Designing a minibinder against a putative receptor from Enterobacteriaceae

A site built mostly of β-strands poses a mixed chemical problem: backbone groups need hydrogen-bond partners, nonpolar side chains favor burial, and polar ones give up their water only for a good replacement. Here such a site lies on a putative receptor from Enterobacteriaceae, possibly one domain of it. Every structure and outcome below comes from computational prediction, and none from a binding experiment.

Target sequence: MATLDGKTSTLISRVKVDPADAEHYFLNIALNSAAGVGYIADTNTRDVLVVRLDSGKLVDRIASPNSVAVLYNAMRDEIYVTHRNDRSISVIDARTHRLKHTLKTAAMPNSLVLSADGGTLYASVKQDEKSDRPDYVLKIDLTQF

Starting binder: MAKLIKKYIVELEGKKYPLYEYETEDGISFYEFPEKNKDLISLLEERIFASLKNGDIFFKPDN

Predicted complex (target, then binder):
Amino acid sequence: MATLDGKTSTLISRVKVDPADAEHYFLNIALNSAAGVGYIADTNTRDVLVVRLDSGKLVDRIASPNSVAVLYNAMRDEIYVTHRNDRSISVIDARTHRLKHTLKTAAMPNSLVLSADGGTLYASVKQDEKSDRPDYVLKIDLTQF
Amino acid sequence: MAKLIKKYIVELEGKKYPLYEYETEDGISFYEFPEKNKDLISLLEERIFASLKNGDIFFKPDN
Repeated sequence: MATLDGKTSTLISRVKVDPADAEHYFLNIALNSAAGVGYIADTNTRDVLVVRLDSGKLVDRIASPNSVAVLYNAMRDEIYVTHRNDRSISVIDARTHRLKHTLKTAAMPNSLVLSADGGTLYASVKQDEKSDRPDYVLKIDLTQF
Repeated sequence: MAKLIKKYIVELEGKKYPLYEYETEDGISFYEFPEKNKDLISLLEERIFASLKNGDIFFKPDN
């Protein structure tokens, strides 16, 4: 954890204590219980951190600048990350940690949710404060990748 | 050019907010409030996401 700041270390400690509770309250944490890891979006380091749930030990970093929300899809074994400033959503292979796709958005993506069957990803998208255009929710058919 | 696909009503504390579903020519779908209040997604996000995740808990068709 040579490059972690105090906020990230505290968050990892909360994931160690109660992973499901941490995931419930924070949009920047996602759990892959089958693999025993958590994914933490950390805008300060511009990475998504991969940590062991049983120890909190950092086991990988996924280059992912300006990451806000992270979500794990067990049905597809994929990680989704919103990038506010880059106006994009990354689709990352959870087995390899390699980028599969980048989905450009017209404005700043924020929060993510999956449909119950894991086939559809929904993202809230927020406009620049100076824009007259409305915020919206993007519907993404994951089966098209 | 986005085509209107469906109209919904989202309720919060007895107030009703129209929510429209659109689809682009490329097949990309999105949901937008027709009211010009950019804070509505933030206000209603939890209800919208609960409905989208769990199947229409707070959405009602506006036929």

The binder has 63 residues, so residues numbered above 100 always belong to the target, and all substitutions are in the binder. Initially, its third strand pairs with the target backbone at Val137 and Lys139, while its helix lies across the neighboring strands. Each design is made from the baseline, meaning the best design so far.

Problem. Sort E32Q into one of three bins: stronger binder, weaker binder, or no change.

Solution. A stronger binder, as predicted by the model. On the third strand, Glu32 only rests against target Pro134. Gln32 keeps that contact, hydrogen-bonds to the Pro134 backbone and reaches Tyr136. The likely reason is that an amide can donate a hydrogen bond to a carbonyl, which a carboxylate cannot. The binder also shifts, letting its Lys36 bond to the backbone of target Glu129 and Ser131. E32Q enters the baseline.

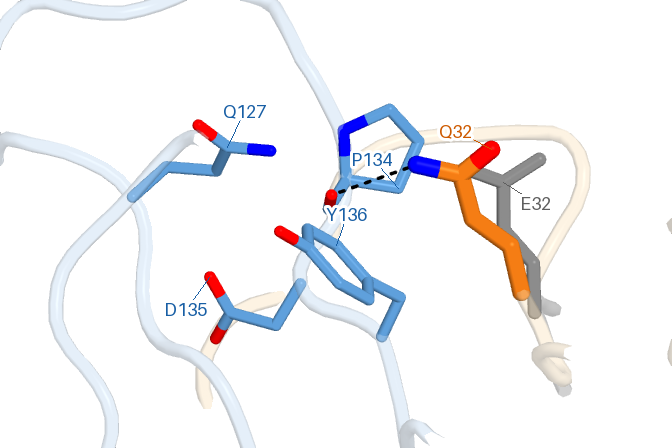
E32Q beside target Pro134 and Tyr136, with the old side chain gray, the new one orange and target residues blue. Here and below, any dashes link polar atoms that lie close in one sampled model; the discussion ignores those that don't recur across predictions.

Problem. What is the verdict on Y31K, Q32R, K38I and E46I together?

Solution. Severely detrimental in the prediction, with no reliable placement of the binder. The design removes the Gln32 amide and the Tyr31 ring, which lies against target Tyr122, Val137 and Lys139. Two positive charges may suit this strand poorly, but the helix substitutions could share the blame.

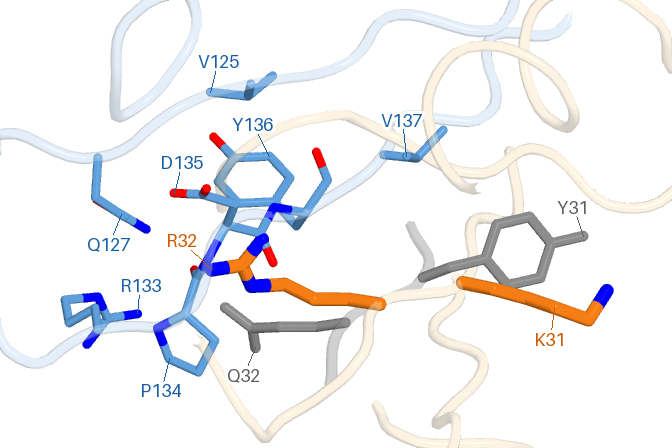
Y31K and Q32R overlaid on the baseline pose, near target Pro134, Tyr136 and Val137.

Problem. Does the variant with F30L, Q32R, K38R and E45R hold the target more tightly?

Solution. Seemingly not; its predicted grip loosens greatly, and its position becomes uncertain. In the baseline, strand residue Phe30 covers target Tyr136 and Leu138, and helix residue Glu45 hydrogen-bonds to Ser111 and Ser124. Shrinking the first, reversing the charge of the second and losing Gln32 are all plausible costs.

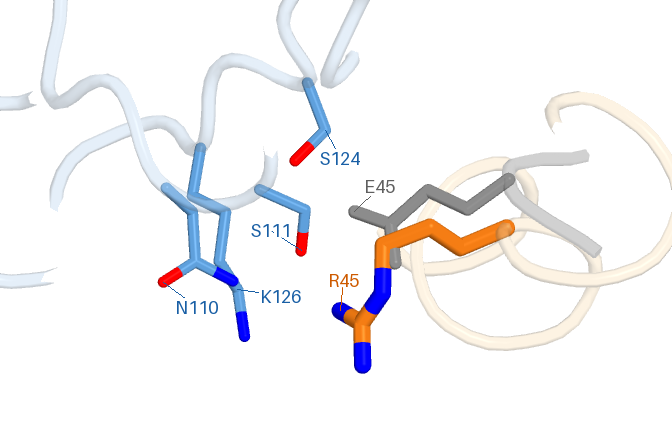
E45R among target Asn110, Ser111, Ser124 and Lys126.

Problem. Following I28F, F33L and E35R, how does the binder compare with the baseline?

Solution. It is predicted to bind far worse. All three original residues only graze the target. On the strand, Phe28 gains contact with target Ile140 and Phe145, while loop residues Leu33 and Arg35 stay marginal. Meanwhile, binder Leu44 leaves Val137 and Ile48 leaves Tyr122, so the new packing may come at the helix's expense.

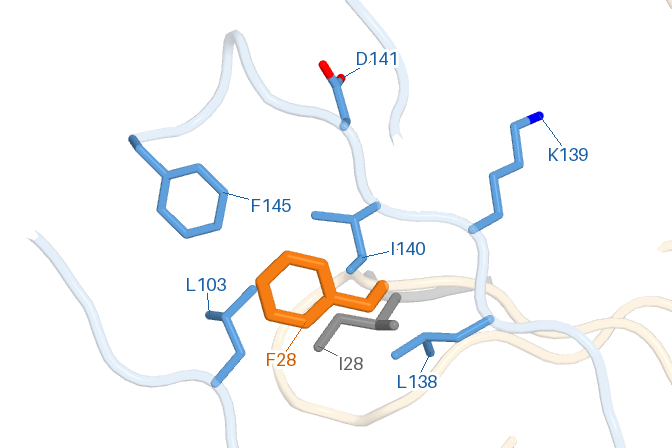
I28F near target Leu138, Lys139, Ile140 and Phe145.

Problem. True or false: compared with the baseline, L44I changes binding very little.

Solution. False; predicted binding deteriorates sharply. Helix residue Leu44 sits against target Val137, whereas Ile44 makes no lasting contact, and binder Ile48 loses both Tyr122 and Val137. Moving the side-chain branch closer to the backbone probably spoils the fit in this pose.

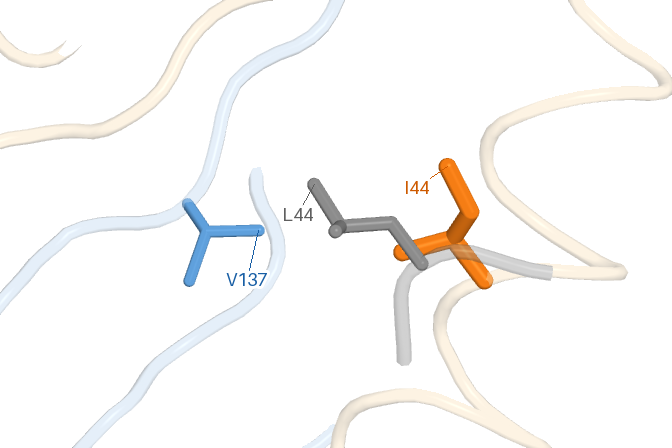
L44I beside target Val137.

Problem. Does I57F undermine what the baseline already does well?

Solution. No, it keeps pace in the prediction. Loop residue Ile57 touches target Tyr122, and Phe57 does not. The binder shifts, trading its Lys36 hydrogen bonds for contacts that include a bond from Ser42 to target Lys126. Gains and losses apparently cancel, and the baseline stays.

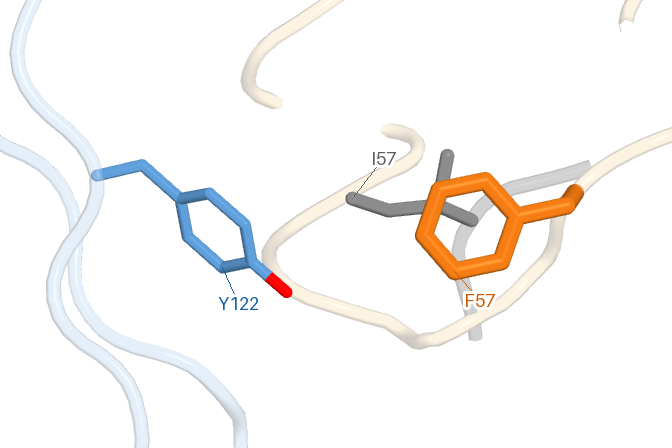
I57F beside target Tyr122.

Problem. Which bin fits I41H: stronger binder, weaker binder, or no change?

Solution. A weaker binder, by prediction. Helix residue Ile41 lies against target Asp135 and Tyr136. His41 instead hydrogen-bonds to Asp135 and leans on Lys126, while binder Ile48 comes off Tyr122 and Val137. The polar gain seems not to repay the lost nonpolar packing.

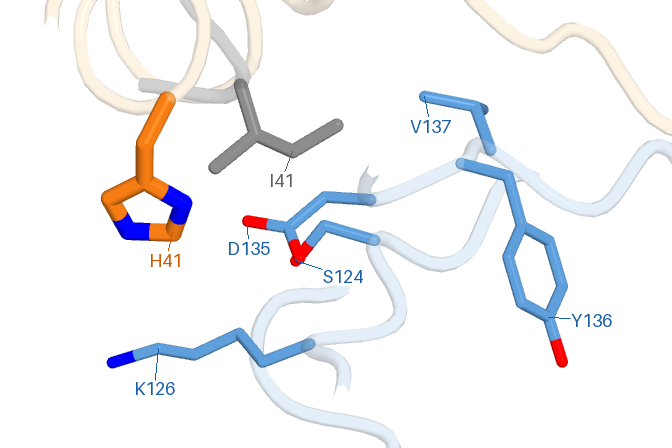
I41H among target Lys126, Asp135, Tyr136 and Val137.

Problem. What is the verdict on F33W with L44D?

Solution. Strongly detrimental, as modelled. Loop position 33 only brushes target Pro134 and Asp135 with either ring. Asp44 gives up the leucine's contact with Val137, and binder Ile41 and Ile48 lose packing too. A charge near valine is the likelier culprit, although it is not tested alone.

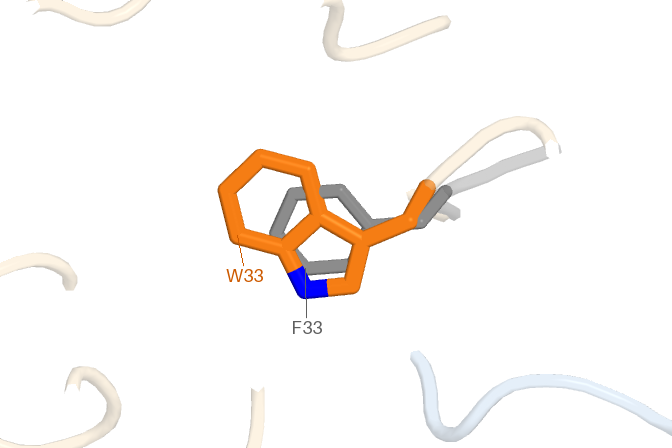
F33W, with no target residue close enough to draw.

Problem. Does the variant with E21L, K36E, I41L and F49L hold on more tightly?

Solution. Seemingly yes; its predicted grip improves. On the helix, Leu41 adds target Val137 to the contacts isoleucine makes, and Leu49 settles on Val113 and Val137, whereas Phe49 touches target His24. The pose shifts, and binder Glu45 gains a salt bridge to Lys126. Strand residue Leu21 stays clear of the target, Glu36 forfeits the lysine's loop contacts, and Leu44 and Ile48 disengage. Leucines covering the valines may outweigh these losses, though no substitution can be credited alone. All four are carried forward.

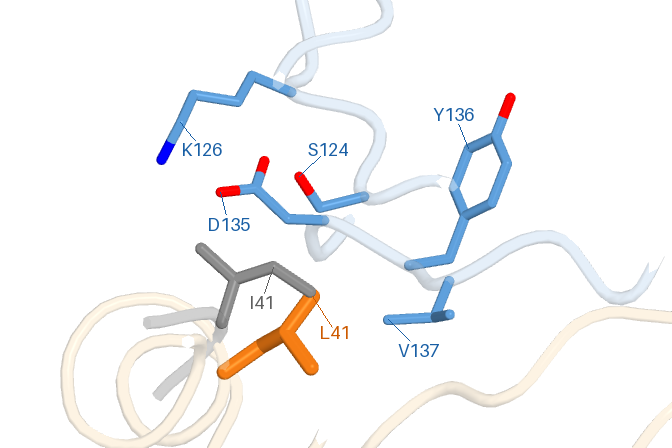
I41L among target Lys126, Asp135, Tyr136 and Val137.

Problem. Following I28H, Q32Y and F33M, how does the binder compare with the baseline?

Solution. It is expected to bind far worse, and no dependable complex emerges. Ile28 and Phe33 hardly meet the target, so suspicion falls on exchanging the Gln32 amide, bonded to target Pro134, for a bulky ring.

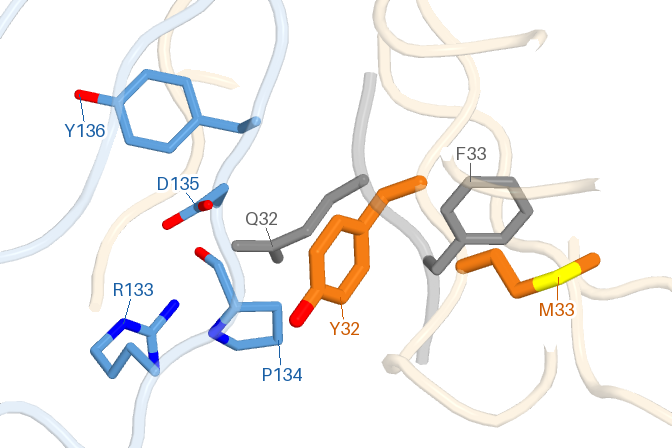
Q32Y and F33M overlaid on the baseline pose, near target Arg133, Pro134 and Tyr136.

Problem. True or false: D26E with I48F changes binding very little.

Solution. False; predicted binding improves. Loop position 26 has no stable contact before or after. On the helix, Phe48 reaches target Val137, which Ile48 no longer does. That added nonpolar burial probably explains the gain, even though binder Tyr31 leaves Tyr122 and Glu35 approaches the similarly charged Asp132. Both substitutions join the baseline.

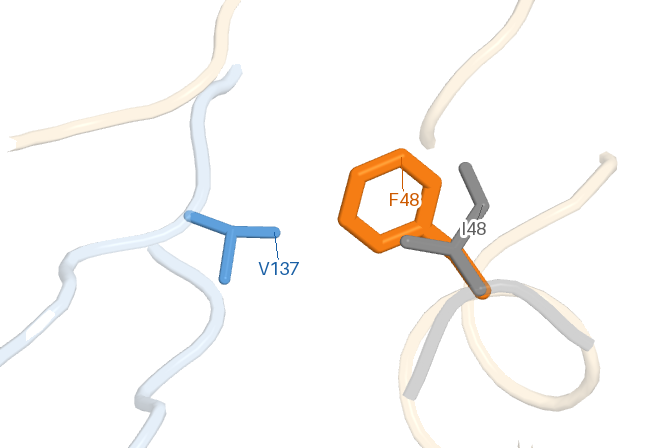
I48F beside target Val137.

Problem. Do S29P, D39F and L44I undermine what the baseline does well?

Solution. No, they are predicted to build on it. Like serine, Pro29 touches target Lys139 and bonds to its backbone, which proline can still do through its carbonyl. Helix positions 39 and 44 remain out of steady contact, so the contacts do not explain the gain. L44I, costly earlier, is presumably tolerated because Leu44 has already left Val137. All three are kept.

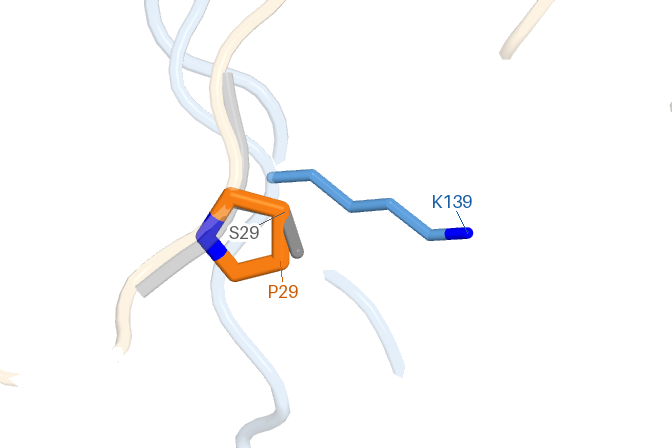
S29P beside target Lys139.

Problem. Sort Q32L with L52Y: stronger binder, weaker binder, or no change.

Solution. A much weaker binder in the prediction, with no trustworthy pose. The Leu32 side chain cannot hydrogen-bond to target Pro134, and tyrosine may crowd the spot where helix residue Leu52 meets Tyr122. Either could be responsible.

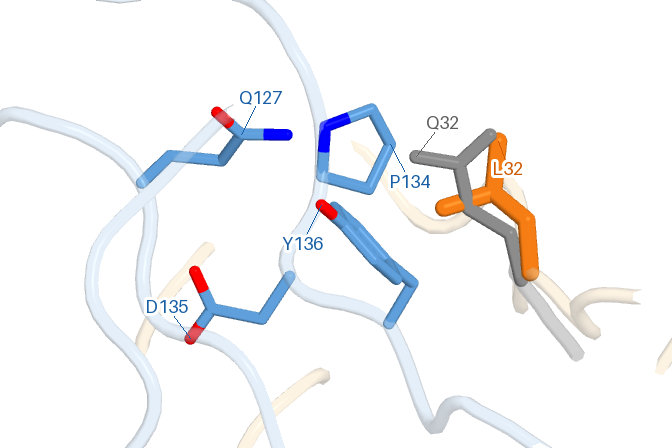
Q32L overlaid on the baseline pose, near target Pro134 and Tyr136.

Problem. What is the verdict on Y31F, K38E, L49Q and L52F?

Solution. Highly detrimental, as computed, and the binder's placement is unresolved. Helix residue Lys38 forms a salt bridge with target Asp132 in this baseline, so glutamate would probably repel. Gln49 would put a polar group against Val113 and Val137. These effects cannot be separated from those of the two new phenylalanines.

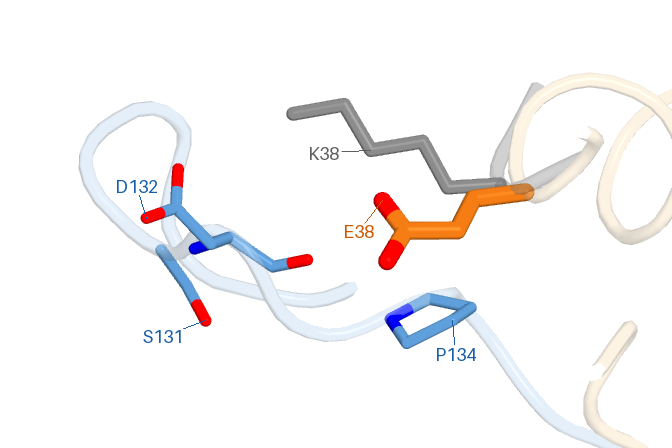
K38E overlaid on the baseline pose, near target Ser131, Asp132 and Pro134.

Problem. Does the Q32F variant hold the target more tightly?

Solution. Seemingly not; its modelled grip loosens drastically, leaving no convincing pose. This design isolates position 32. Phenylalanine offers surface for target Pro134 and Tyr136 but no side-chain hydrogen bond, suggesting that this spot needs a slender, neutral donor.

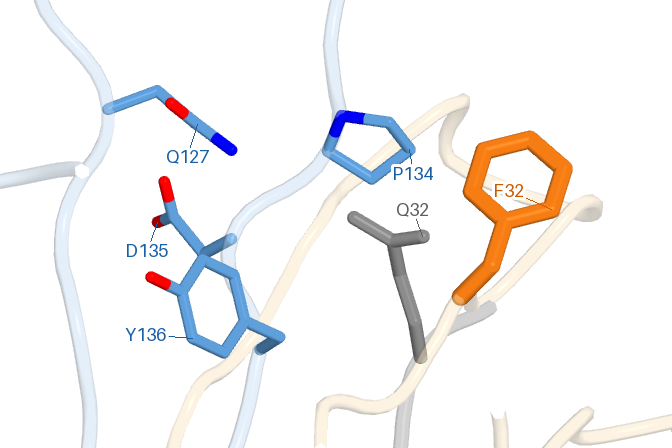
Q32F overlaid on the baseline pose, near target Gln127, Pro134 and Tyr136.

Problem. Following P29L, K38V and L49M, how does the binder compare with the baseline?

Solution. It is predicted to bind far worse and cannot be placed reliably. Val38 cannot keep the salt bridge to target Asp132, Met49 may fit Val113 and Val137 less snugly, and Leu29 removes proline's rigidity beside Lys139. Their individual shares are unknown.

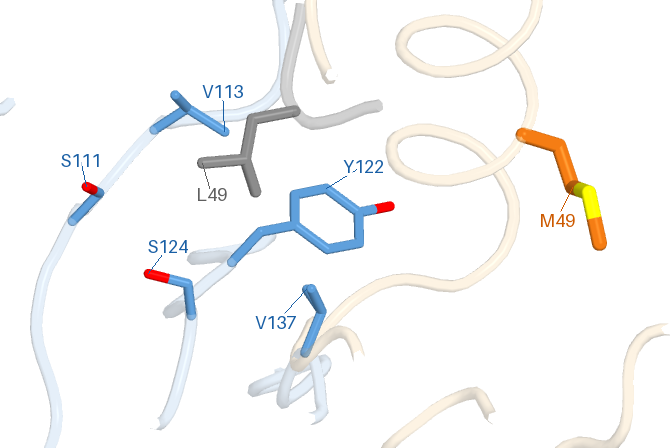
L49M overlaid on the baseline pose, near target Val113, Tyr122 and Val137.

Problem. True or false: I28F, L41V and E45K together change binding very little.

Solution. False; predicted binding deteriorates greatly. Phe28 finds no lasting contact, and the shorter Val41 loses target Asp135, Tyr136 and Val137. Lys45 keeps a bond to Ser124 and pairs with Asp135, but abandons Ser111 and Lys126. The new salt bridge apparently cannot make up for these losses.

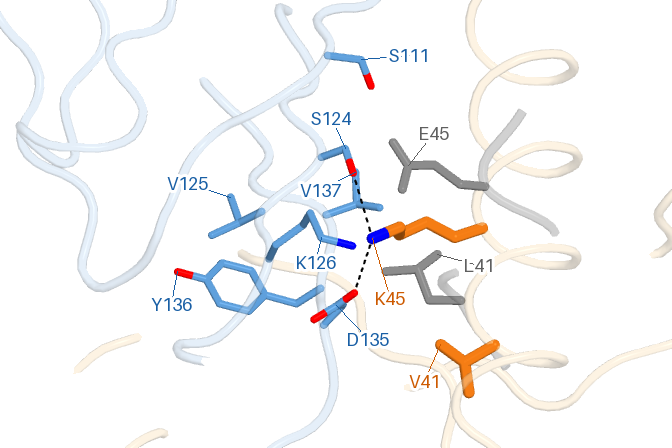
E45K and L41V among target Ser111, Ser124, Lys126, Asp135 and Val137.

The best design overall carries E21L, D26E, S29P, E32Q, K36E, D39F, I41L, L44I, I48F and F49L. It has a confidently modelled interface and is predicted to bind far better than the starting binder.

Final sequence: MAKLIKKYIVELEGKKYPLYLYETEEGIPFYQFPEENKFLLSLIEERFLASLKNGDIFFKPDN

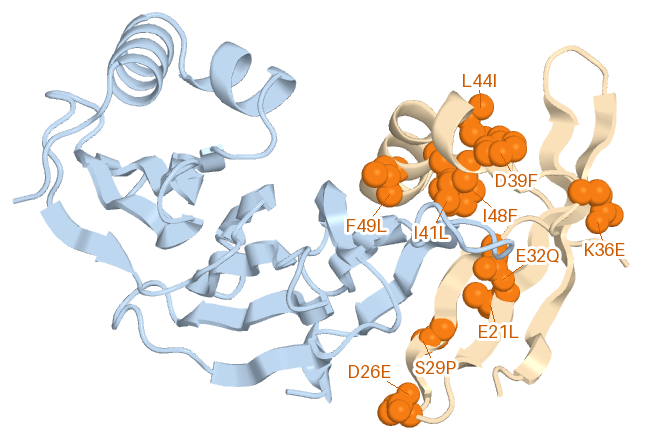
The final complex, with the target pale blue, the binder pale orange and side chains that differ from the start as orange spheres.

The predictions favor a binder strand paired with target Val137 and Lys139 through positions 31 and 29, with Phe30 covering Tyr136 and Leu138. The clearest preference is glutamine at 32, donating a hydrogen bond to the Pro134 backbone. On the helix, where the evidence comes mostly from combined substitutions, they favor nonpolar Leu41, Phe48, Leu49 and Leu52 over the target patch of Val113, Tyr122 and Val137. Alongside, they favor an acid at 45 for Ser111, Ser124 and Lys126, and lysine at 38 for Asp132.

They disfavor aromatic, aliphatic or positive side chains at 32, short or polar ones at 41, and charge reversal at 38 or 45. Even leucine to isoleucine can be costly in these models while the leucine is touching the target.